# Antibody substitutions against Stenotrophomonas osmotically-inducible protein Y

A glutamate on one of the target's helices lay at the heart of this site, facing the antibody's heavy CDR3 loop and flanked by largely nonpolar patches. The target was osmotically-inducible protein Y from Stenotrophomonas, possibly a single domain of it, and the binder was an antibody Fv. All structures and binding effects described here were computed, not measured.

Target sequence: MSSALSVSSATKAAMITTKVKAELLATKDVSGMDIKVETVNGVVSLSGTVDTQVEADRAVAVARAIEGVSRVDDSGLVVRNKS

Starting binder: VH: QVQLQQSGAELVKPGASVKLSCKASGYNFDIFVMYWVKQRPGQGLEWIGEIFPIFGTTNFNEKFKSKATLTVDKSSSTAYMQLSSLTSEDSAVYYCTRGGLTPYWGQGTLVTVSA VL: DIQMTQSPASLSVSVGETVTITCRASENVRGSLAWYQQKQGKSPQLLVYAASLLGDGVPSRFSGSGSGTQYSLKINSLQSEDFGSYYCQHKYKTPYTFGGGTKLEIK

The predicted pose of the binder on its target:
Amino acid sequence: MSSALSVSSATKAAMITTKVKAELLATKDVSGMDIKVETVNGVVSLSGTVDTQVEADRAVAVARAIEGVSRVDDSGLVVRNKS
Amino acid sequence: QVQLQQSGAELVKPGASVKLSCKASGYNFDIFVMYWVKQRPGQGLEWIGEIFPIFGTTNFNEKFKSKATLTVDKSSSTAYMQLSSLTSEDSAVYYCTRGGLTPYWGQGTLVTVSA
Amino acid sequence: DIQMTQSPASLSVSVGETVTITCRASENVRGSLAWYQQKQGKSPQLLVYAASLLGDGVPSRFSGSGSGTQYSLKINSLQSEDFGSYYCQHKYKTPYTFGGGTKLEIK
């Protein structure tokens, strides 16, 4: 038996979360924001405070583009400037 | 500043193996997937496969699954690709790339397989 | 595997003209598409990610568009430094295949 050929659902969720966090860190306009990321069954939940609606939209677009993400739940994002 | 510094050009014999290196700096090596790309002279780009350092997981283009072996050394932030059973078809420039939506590319390593 | 069909294969144009390069995916890639520029002897450089978002430092004369299986890169008011090769790549599911490339040459 080789565990190296199989990836658990918990590990898949951790990989998606890590990829989303990494991409948010790599995205210039949102990299300074404290955005929390959780993943359950391909659904990525984003929470925290961002400065503008443009930045919130950018964070969602980045998360949605990651392989394995079926949906992004942005209900936990709070926009400081509501623009 | 993200930098990927690849090892120098290789001149190798058919049937041999070669191990290429890609040293990363300027970012958290562990949390970004590293992938490798092949480009034959005058040709397009082929995605070979990837390794995710923090998890140690790999994915390959099936075409390269028996050709390429991907490893990392997290302590030195270095990714490696070993190419086995070399033929003239393996003569190419090989790039390492910090994967994801906004990749950064190494400068490439030329591998020449000569009889 | 998802196949990326890029057209045209080559294009000869003058400085100041507008260029459109297209990429068709064999299945829906849901906007997970990047465009790269490669100068002779250099590594590829990111232009566009997620179909329409510009990479850092990329001039606004570049724009990406499209969805589903059809994507385009547009270069307005072509500059002399824009000549080279262009590639699309999907990042929807592995393997992350590239288009065949478009060589953009000065007329």

Numbering runs sequentially along each chain, without an antibody numbering scheme. Binder residues are marked heavy or light, and unmarked residues belong to the target.

In the starting model, heavy Leu101 met that glutamate, Glu23, while heavy Ile31, Phe32, Phe52 and Phe55 covered the helix from Ala14 to Ala26. Light Tyr96 hydrogen-bonded to Glu67 in a loop. Each variant was built on and compared with the baseline, the best design up to that point.

## Heavy L101V and light L53F

With heavy L101V and light L53F, predicted binding stayed put. The shorter heavy Val101 kept the backbone hydrogen bond to Glu23 and the packing against Glu23 and Val62, but gave up Ala65 and Ile66. Light Phe53 reached Ala61, and light Tyr49 gained a hydrogen bond to Arg58, so gains and losses may have cancelled. The baseline was unchanged.

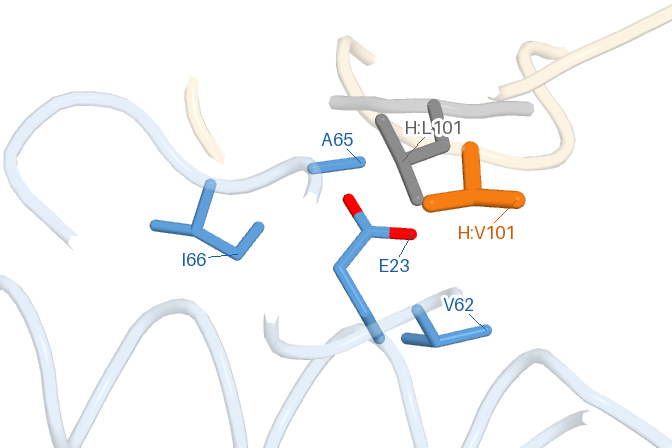
Heavy L101V beside Glu23, Val62, Ala65 and Ile66, with the old side chain gray, the new one orange and target residues blue. These views use one predicted model apiece and draw its polar contacts as dashes; some don't hold up in repeat predictions, and the text doesn't count them.

## Heavy I31F and light Y96W

Heavy I31F with light Y96W was a large loss for predicted binding. Heavy Phe31 in CDR1 touched Thr18 but no longer Ala22. Light Trp96 still lay against Glu67, but lacked tyrosine's hydroxyl and lost the hydrogen bond. The pose shifted, heavy Phe32 left Ala26, and the pair was dropped.

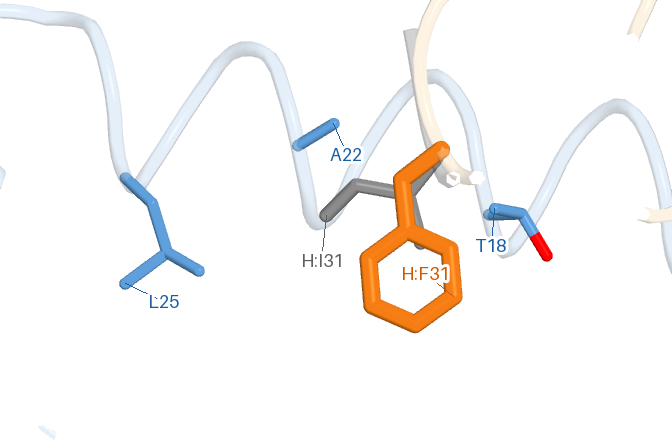
Heavy I31F with Thr18, Ala22 and Leu25.

## Heavy R98Y

The heavy R98Y mutant had diminished predicted binding and was set aside. Heavy Arg98 had only grazed Ala26, and tyrosine made no stable contact. Light Leu53 and Lys93 gained packing on Arg58 and Glu67, so the contacts did not explain the decline. The arginine may support CDR3 from its base.

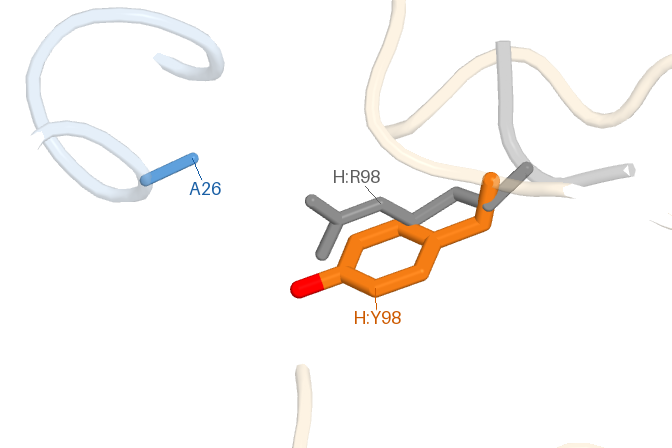
Heavy R98Y near Ala26.

## Heavy F52W and L101E, light Y49L and K93F

In the variant with heavy F52W and L101E and light Y49L and K93F, modelled recognition was far poorer. No reliable pose emerged, and the set was discarded. Heavy Phe52 had covered Met15, Thr18 and Lys19, while both light residues had been peripheral. A glutamate beside Glu23 could have been repelled, but no single cause was isolated.

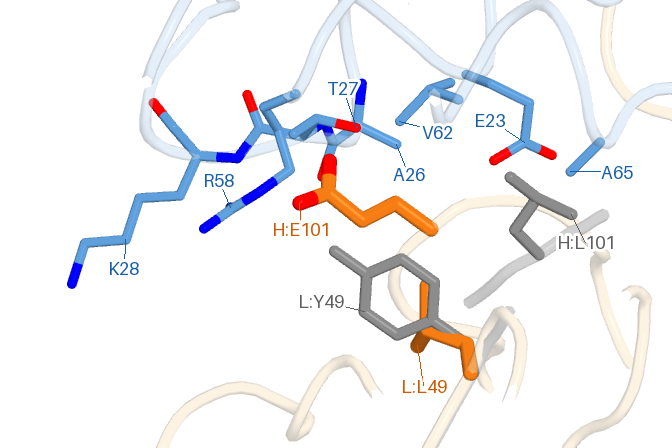
Heavy L101E and light Y49L laid onto the earlier pose, with Glu23, Ala26, Thr27, Lys28, Arg58, Val62 and Ala65.

## Heavy I54L, light G31N, Y92H and K93R

Combining heavy I54L with light G31N, Y92H and K93R left predicted binding about level. Before and after, heavy position 54 skimmed Thr18, light positions 92 and 93 skimmed Glu67, and light position 31 had no steady partner. These edge positions seemed tolerant, and the baseline stood.

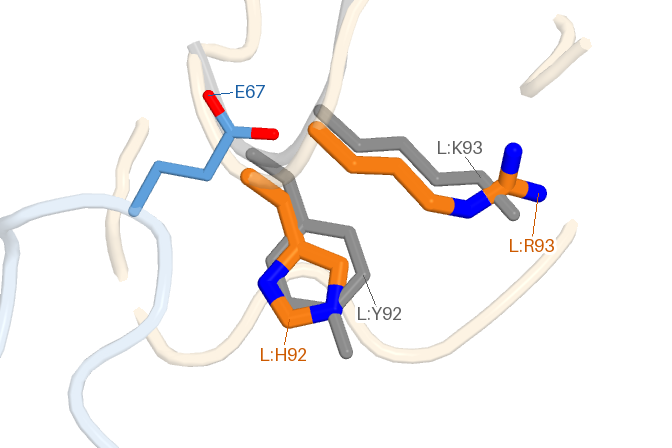
Light Y92H and K93R near Glu67.

## Heavy L101R

Heavy L101R was predicted to be binding-neutral and was not adopted. Arginine formed a salt bridge with Glu23, but lost leucine's backbone hydrogen bond and its packing against Val62, Ala65 and Ile66. Charge pairing apparently only repaid what was given up.

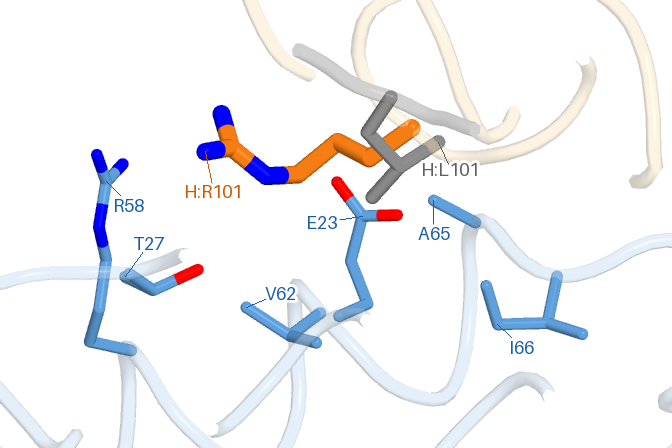
Heavy L101R among Glu23, Thr27, Arg58, Val62, Ala65 and Ile66.

## Heavy I31V and G99K

The heavy I31V and G99K mutant had sharply diminished predicted binding and was dropped. Heavy Val31 kept both Thr18 and Ala22, which made the CDR3 substitution the likelier cause. Where glycine had just brushed Glu23, heavy Lys99 formed a salt bridge with Glu67 but also approached the like-charged Lys19.

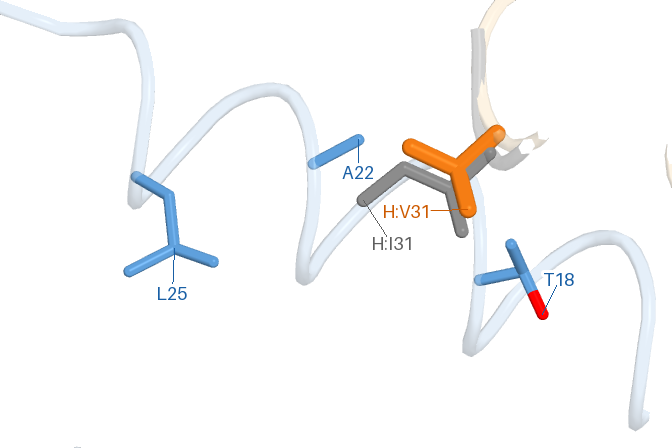
Heavy I31V with Thr18, Ala22 and Leu25.

## Heavy T57V and G100V

In the heavy T57V and G100V variant, modelled recognition was better. Heavy Val57 in CDR2 kept threonine's contact with Met15, offering that nonpolar side chain a methyl in place of a hydroxyl. Heavy Val100 packed against Glu23, which glycine had hardly reached. Light Asp56 also gained a salt bridge with Lys28, and light Leu53 settled against Arg58. Either substitution could have been responsible, and both entered the baseline.

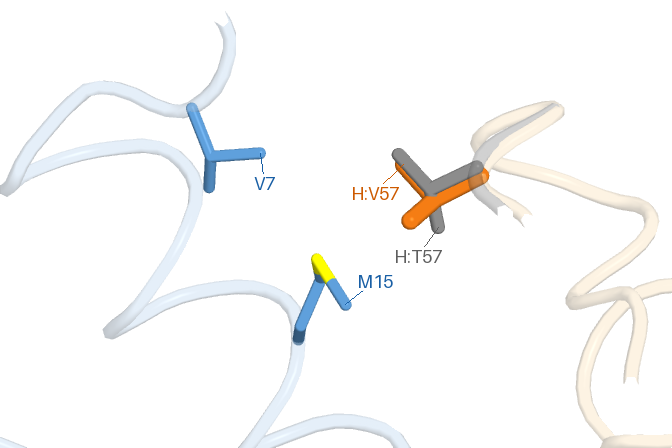
Heavy T57V with Val7 and Met15.

## Heavy I54L, G56D and L101V, light K93R

With heavy I54L, G56D and L101V and light K93R, predicted binding went up, and all were carried forward. Heavy Val101 kept its backbone bond to Glu23 and exchanged Val62 for Ile66. Heavy Leu54 and light Arg93 made only glancing contacts, and heavy Asp56 made no steady one. Light Ser32 lost its hydrogen bond to Ala65, and light Leu53 and Tyr96 lost packing, so the contacts left the gain unexplained.

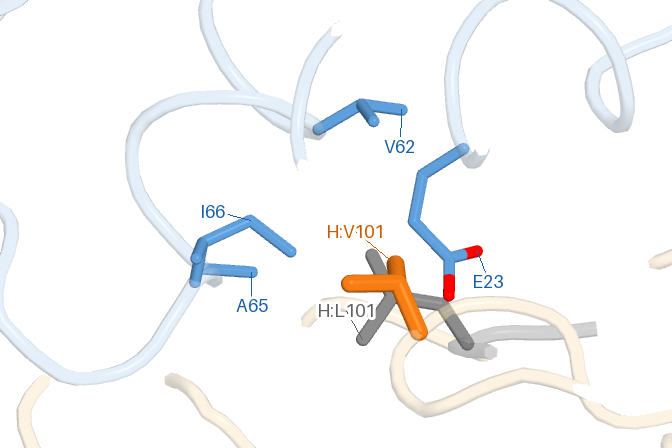
Heavy L101V with Glu23, Val62, Ala65 and Ile66.

## Heavy G99L

Heavy G99L was a large loss for predicted binding and was not kept. Leucine, like glycine, scarcely touched Glu23, but its neighbours were disturbed. Heavy Val100 traded its backbone bond to Glu23 for packing, heavy Val101 left Ala65, and heavy Val33 left Lys19. Together with the lysine variant, this suggested that the loop needed glycine's small size or backbone freedom.

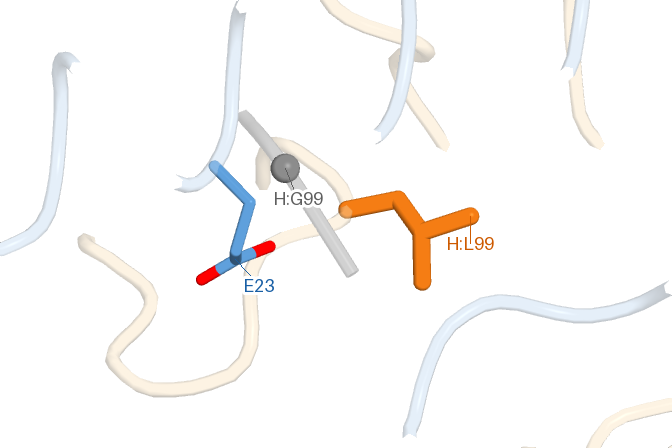
Heavy G99L near Glu23.

## Heavy I31F

As a single mutant, heavy I31F had diminished predicted binding, and isoleucine stayed. The ring again kept Thr18 and lost Ala22, this time with light Tyr96 in place. A branched aliphatic side chain probably fitted this part of the helix better.

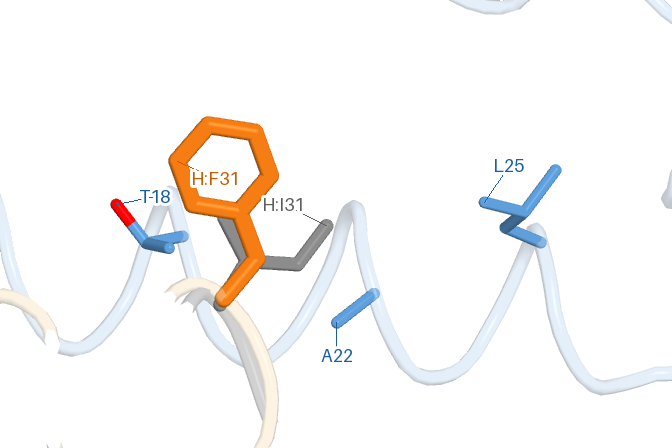
Heavy I31F against Thr18, Ala22 and Leu25.

## Heavy N59S, R98K, V101K and T102I

In the heavy N59S, R98K, V101K and T102I variant, modelled recognition was much poorer. Heavy Thr102 had hydrogen-bonded to Glu23 through both backbone and side chain, whereas isoleucine only packed against Ala26. Heavy Val100 also lost its bond to Glu23. Heavy Lys101 kept its own but formed no salt bridge, and heavy Ser59 and Lys98 had no steady partners. Weaker anchoring of Glu23 was a plausible cause, and the set was dropped.

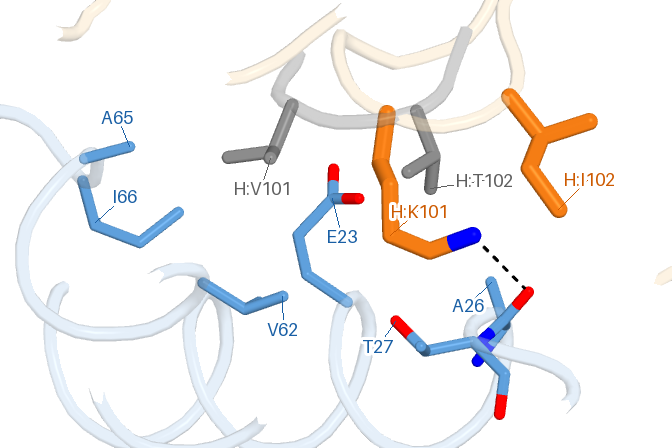
Heavy V101K and T102I with Glu23, Ala26, Thr27, Val62, Ala65 and Ile66.

## Heavy V33H and F55P, light S32K and Y92D

With heavy V33H and F55P and light S32K and Y92D, predicted binding fell steeply. No dependable pose remained, and nothing was retained. Proline removed the ring that had covered Ala14, Met15 and Thr18, histidine replaced a valine resting on Lys19, and aspartate brought negative charge near Glu67. These, or the longer lysine near Ala65, could each have contributed.

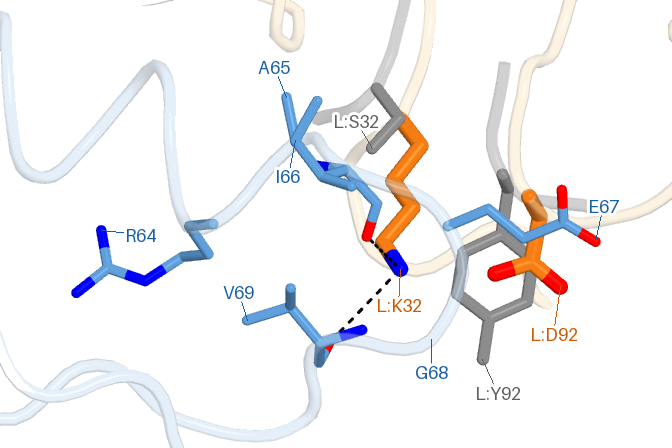
Light S32K and Y92D beside Arg64, Ala65, Ile66, Glu67, Gly68 and Val69.

## Heavy V100Y

Heavy V100Y was a loss for predicted binding, so valine stayed. Tyrosine kept the backbone bond to Glu23, added packing against Glu23, Ile66 and Glu67, and hydrogen-bonded to the Glu67 backbone. These extra contacts did not explain the result, though the large ring may have strained the loop.

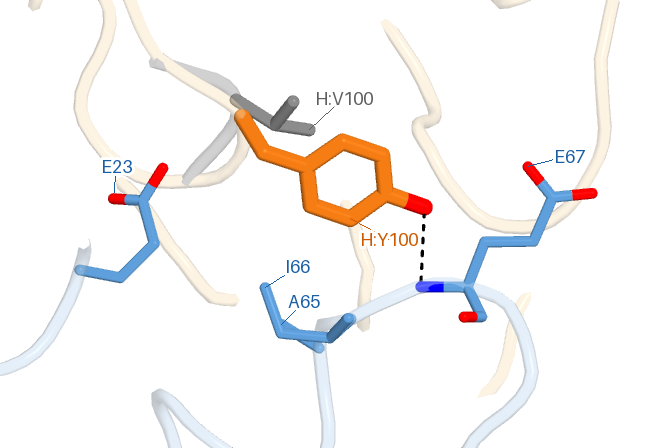
Heavy V100Y among Glu23, Ala65, Ile66 and Glu67.

## Heavy V101L and light G31K

The heavy V101L and light G31K mutant had diminished predicted binding and was set aside. Leucine regained Val62, while light Ser32 and Leu53 recovered their contacts with Ala65 and Arg58. Light Lys31, like glycine, found no stable partner. The contacts offered no explanation, and neither substitution could be singled out.

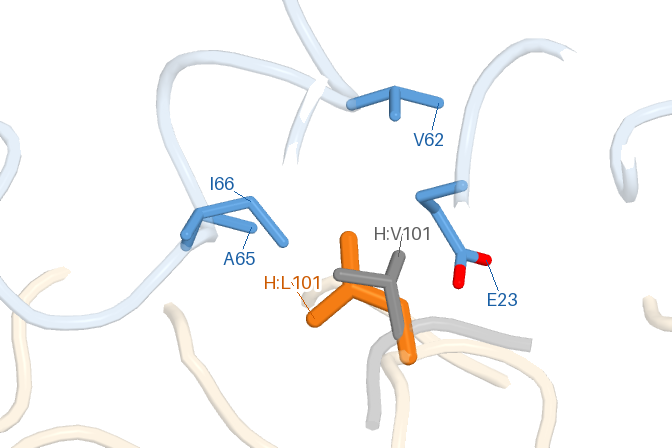
Heavy V101L with Glu23, Val62, Ala65 and Ile66.

## Heavy I31L, V57I and T102P, light S32W

In the variant with heavy I31L, V57I and T102P and light S32W, modelled recognition was far poorer. It gave no trustworthy pose and was discarded. Proline lacks both the amide hydrogen and the hydroxyl with which heavy Thr102 had engaged Glu23, and tryptophan may have crowded Ala65. The milder changes, facing Thr18 and Ala22 or Val7 and Met15, could not be judged separately.

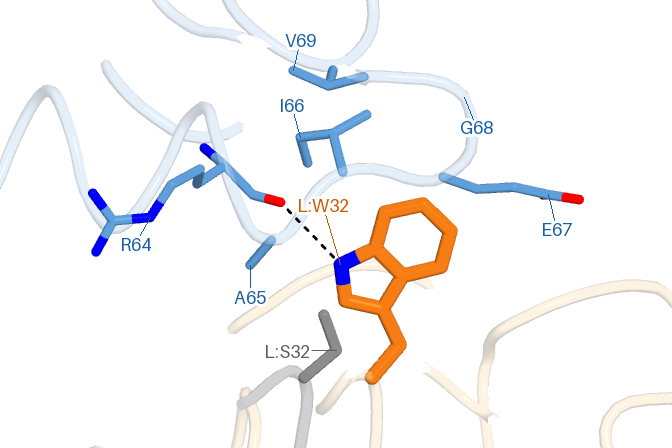
Light S32W beside Arg64, Ala65, Ile66, Glu67, Gly68 and Val69.

## Light K91V

With light K91V in CDR3, predicted binding went up, and it joined the baseline. Lysine had grazed Ala65, and valine only grazed Ala65 and Glu67. Light Ser32 regained its bond to the Ala65 backbone and light Leu53 its packing on Arg58, while heavy Thr102 lost its side-chain bond to Glu23. Removing a long, charged side chain may have helped the light chain settle, although the same recovered contacts had also appeared in a poorer variant.

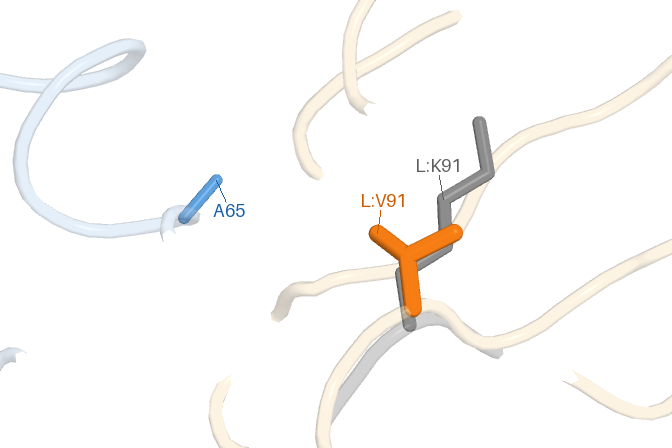
Light K91V near Ala65.

## The resulting design

The light K91V variant was the best overall, with a confidently modelled interface and far better predicted binding than the start. It also carried heavy I54L, G56D, T57V, G100V and L101V, and light K93R.

Final binder: VH: QVQLQQSGAELVKPGASVKLSCKASGYNFDIFVMYWVKQRPGQGLEWIGEIFPLFDVTNFNEKFKSKATLTVDKSSSTAYMQLSSLTSEDSAVYYCTRGVVTPYWGQGTLVTVSA VL: DIQMTQSPASLSVSVGETVTITCRASENVRGSLAWYQQKQGKSPQLLVYAASLLGDGVPSRFSGSGSGTQYSLKINSLQSEDFGSYYCQHVYRTPYTFGGGTKLEIK

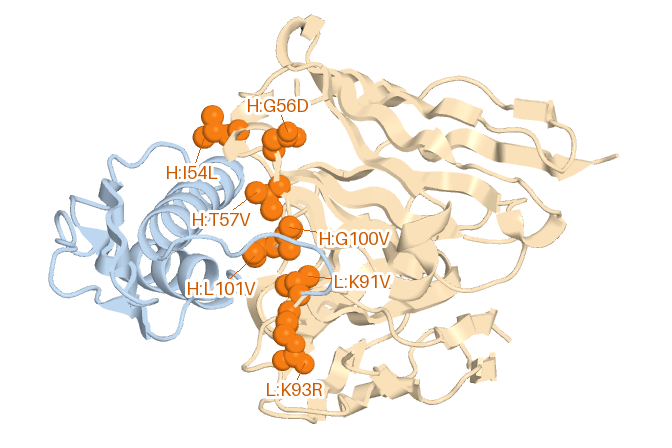
The final complex, with the target pale blue, the binder pale orange and side chains that differ from the start as orange spheres.

## What the predictions favored

The predictions favored holding Glu23 with backbone hydrogen bonds from heavy positions 100 to 102, ending with valine, valine and threonine there, preceded by heavy Arg98 and Gly99. Along the same helix, they favored nonpolar cover: heavy Ile31 on Thr18 and Ala22, heavy Phe32 on Ala22 and Ala26, heavy Val33 on Lys19, and heavy Phe52, Phe55 and Val57 around Met15.

In the light chain, the favored design used Tyr96 to hydrogen-bond to Glu67, Ser32 and Arg30 to bond to the backbone of Ala65 and Ser70, Tyr49 and Leu53 to pack against Arg58, and Asp56 to pair with Lys28. Valine was preferred to lysine at light position 91.

The predictions argued against bulky side chains at heavy position 99, and against the aromatic rings tried at heavy positions 31, 98 and 100. Prolines at contact positions and acids beside Glu23 or Glu67 were also suspect, though tested only in combination. An added salt bridge or more contacts did not reliably improve predicted binding.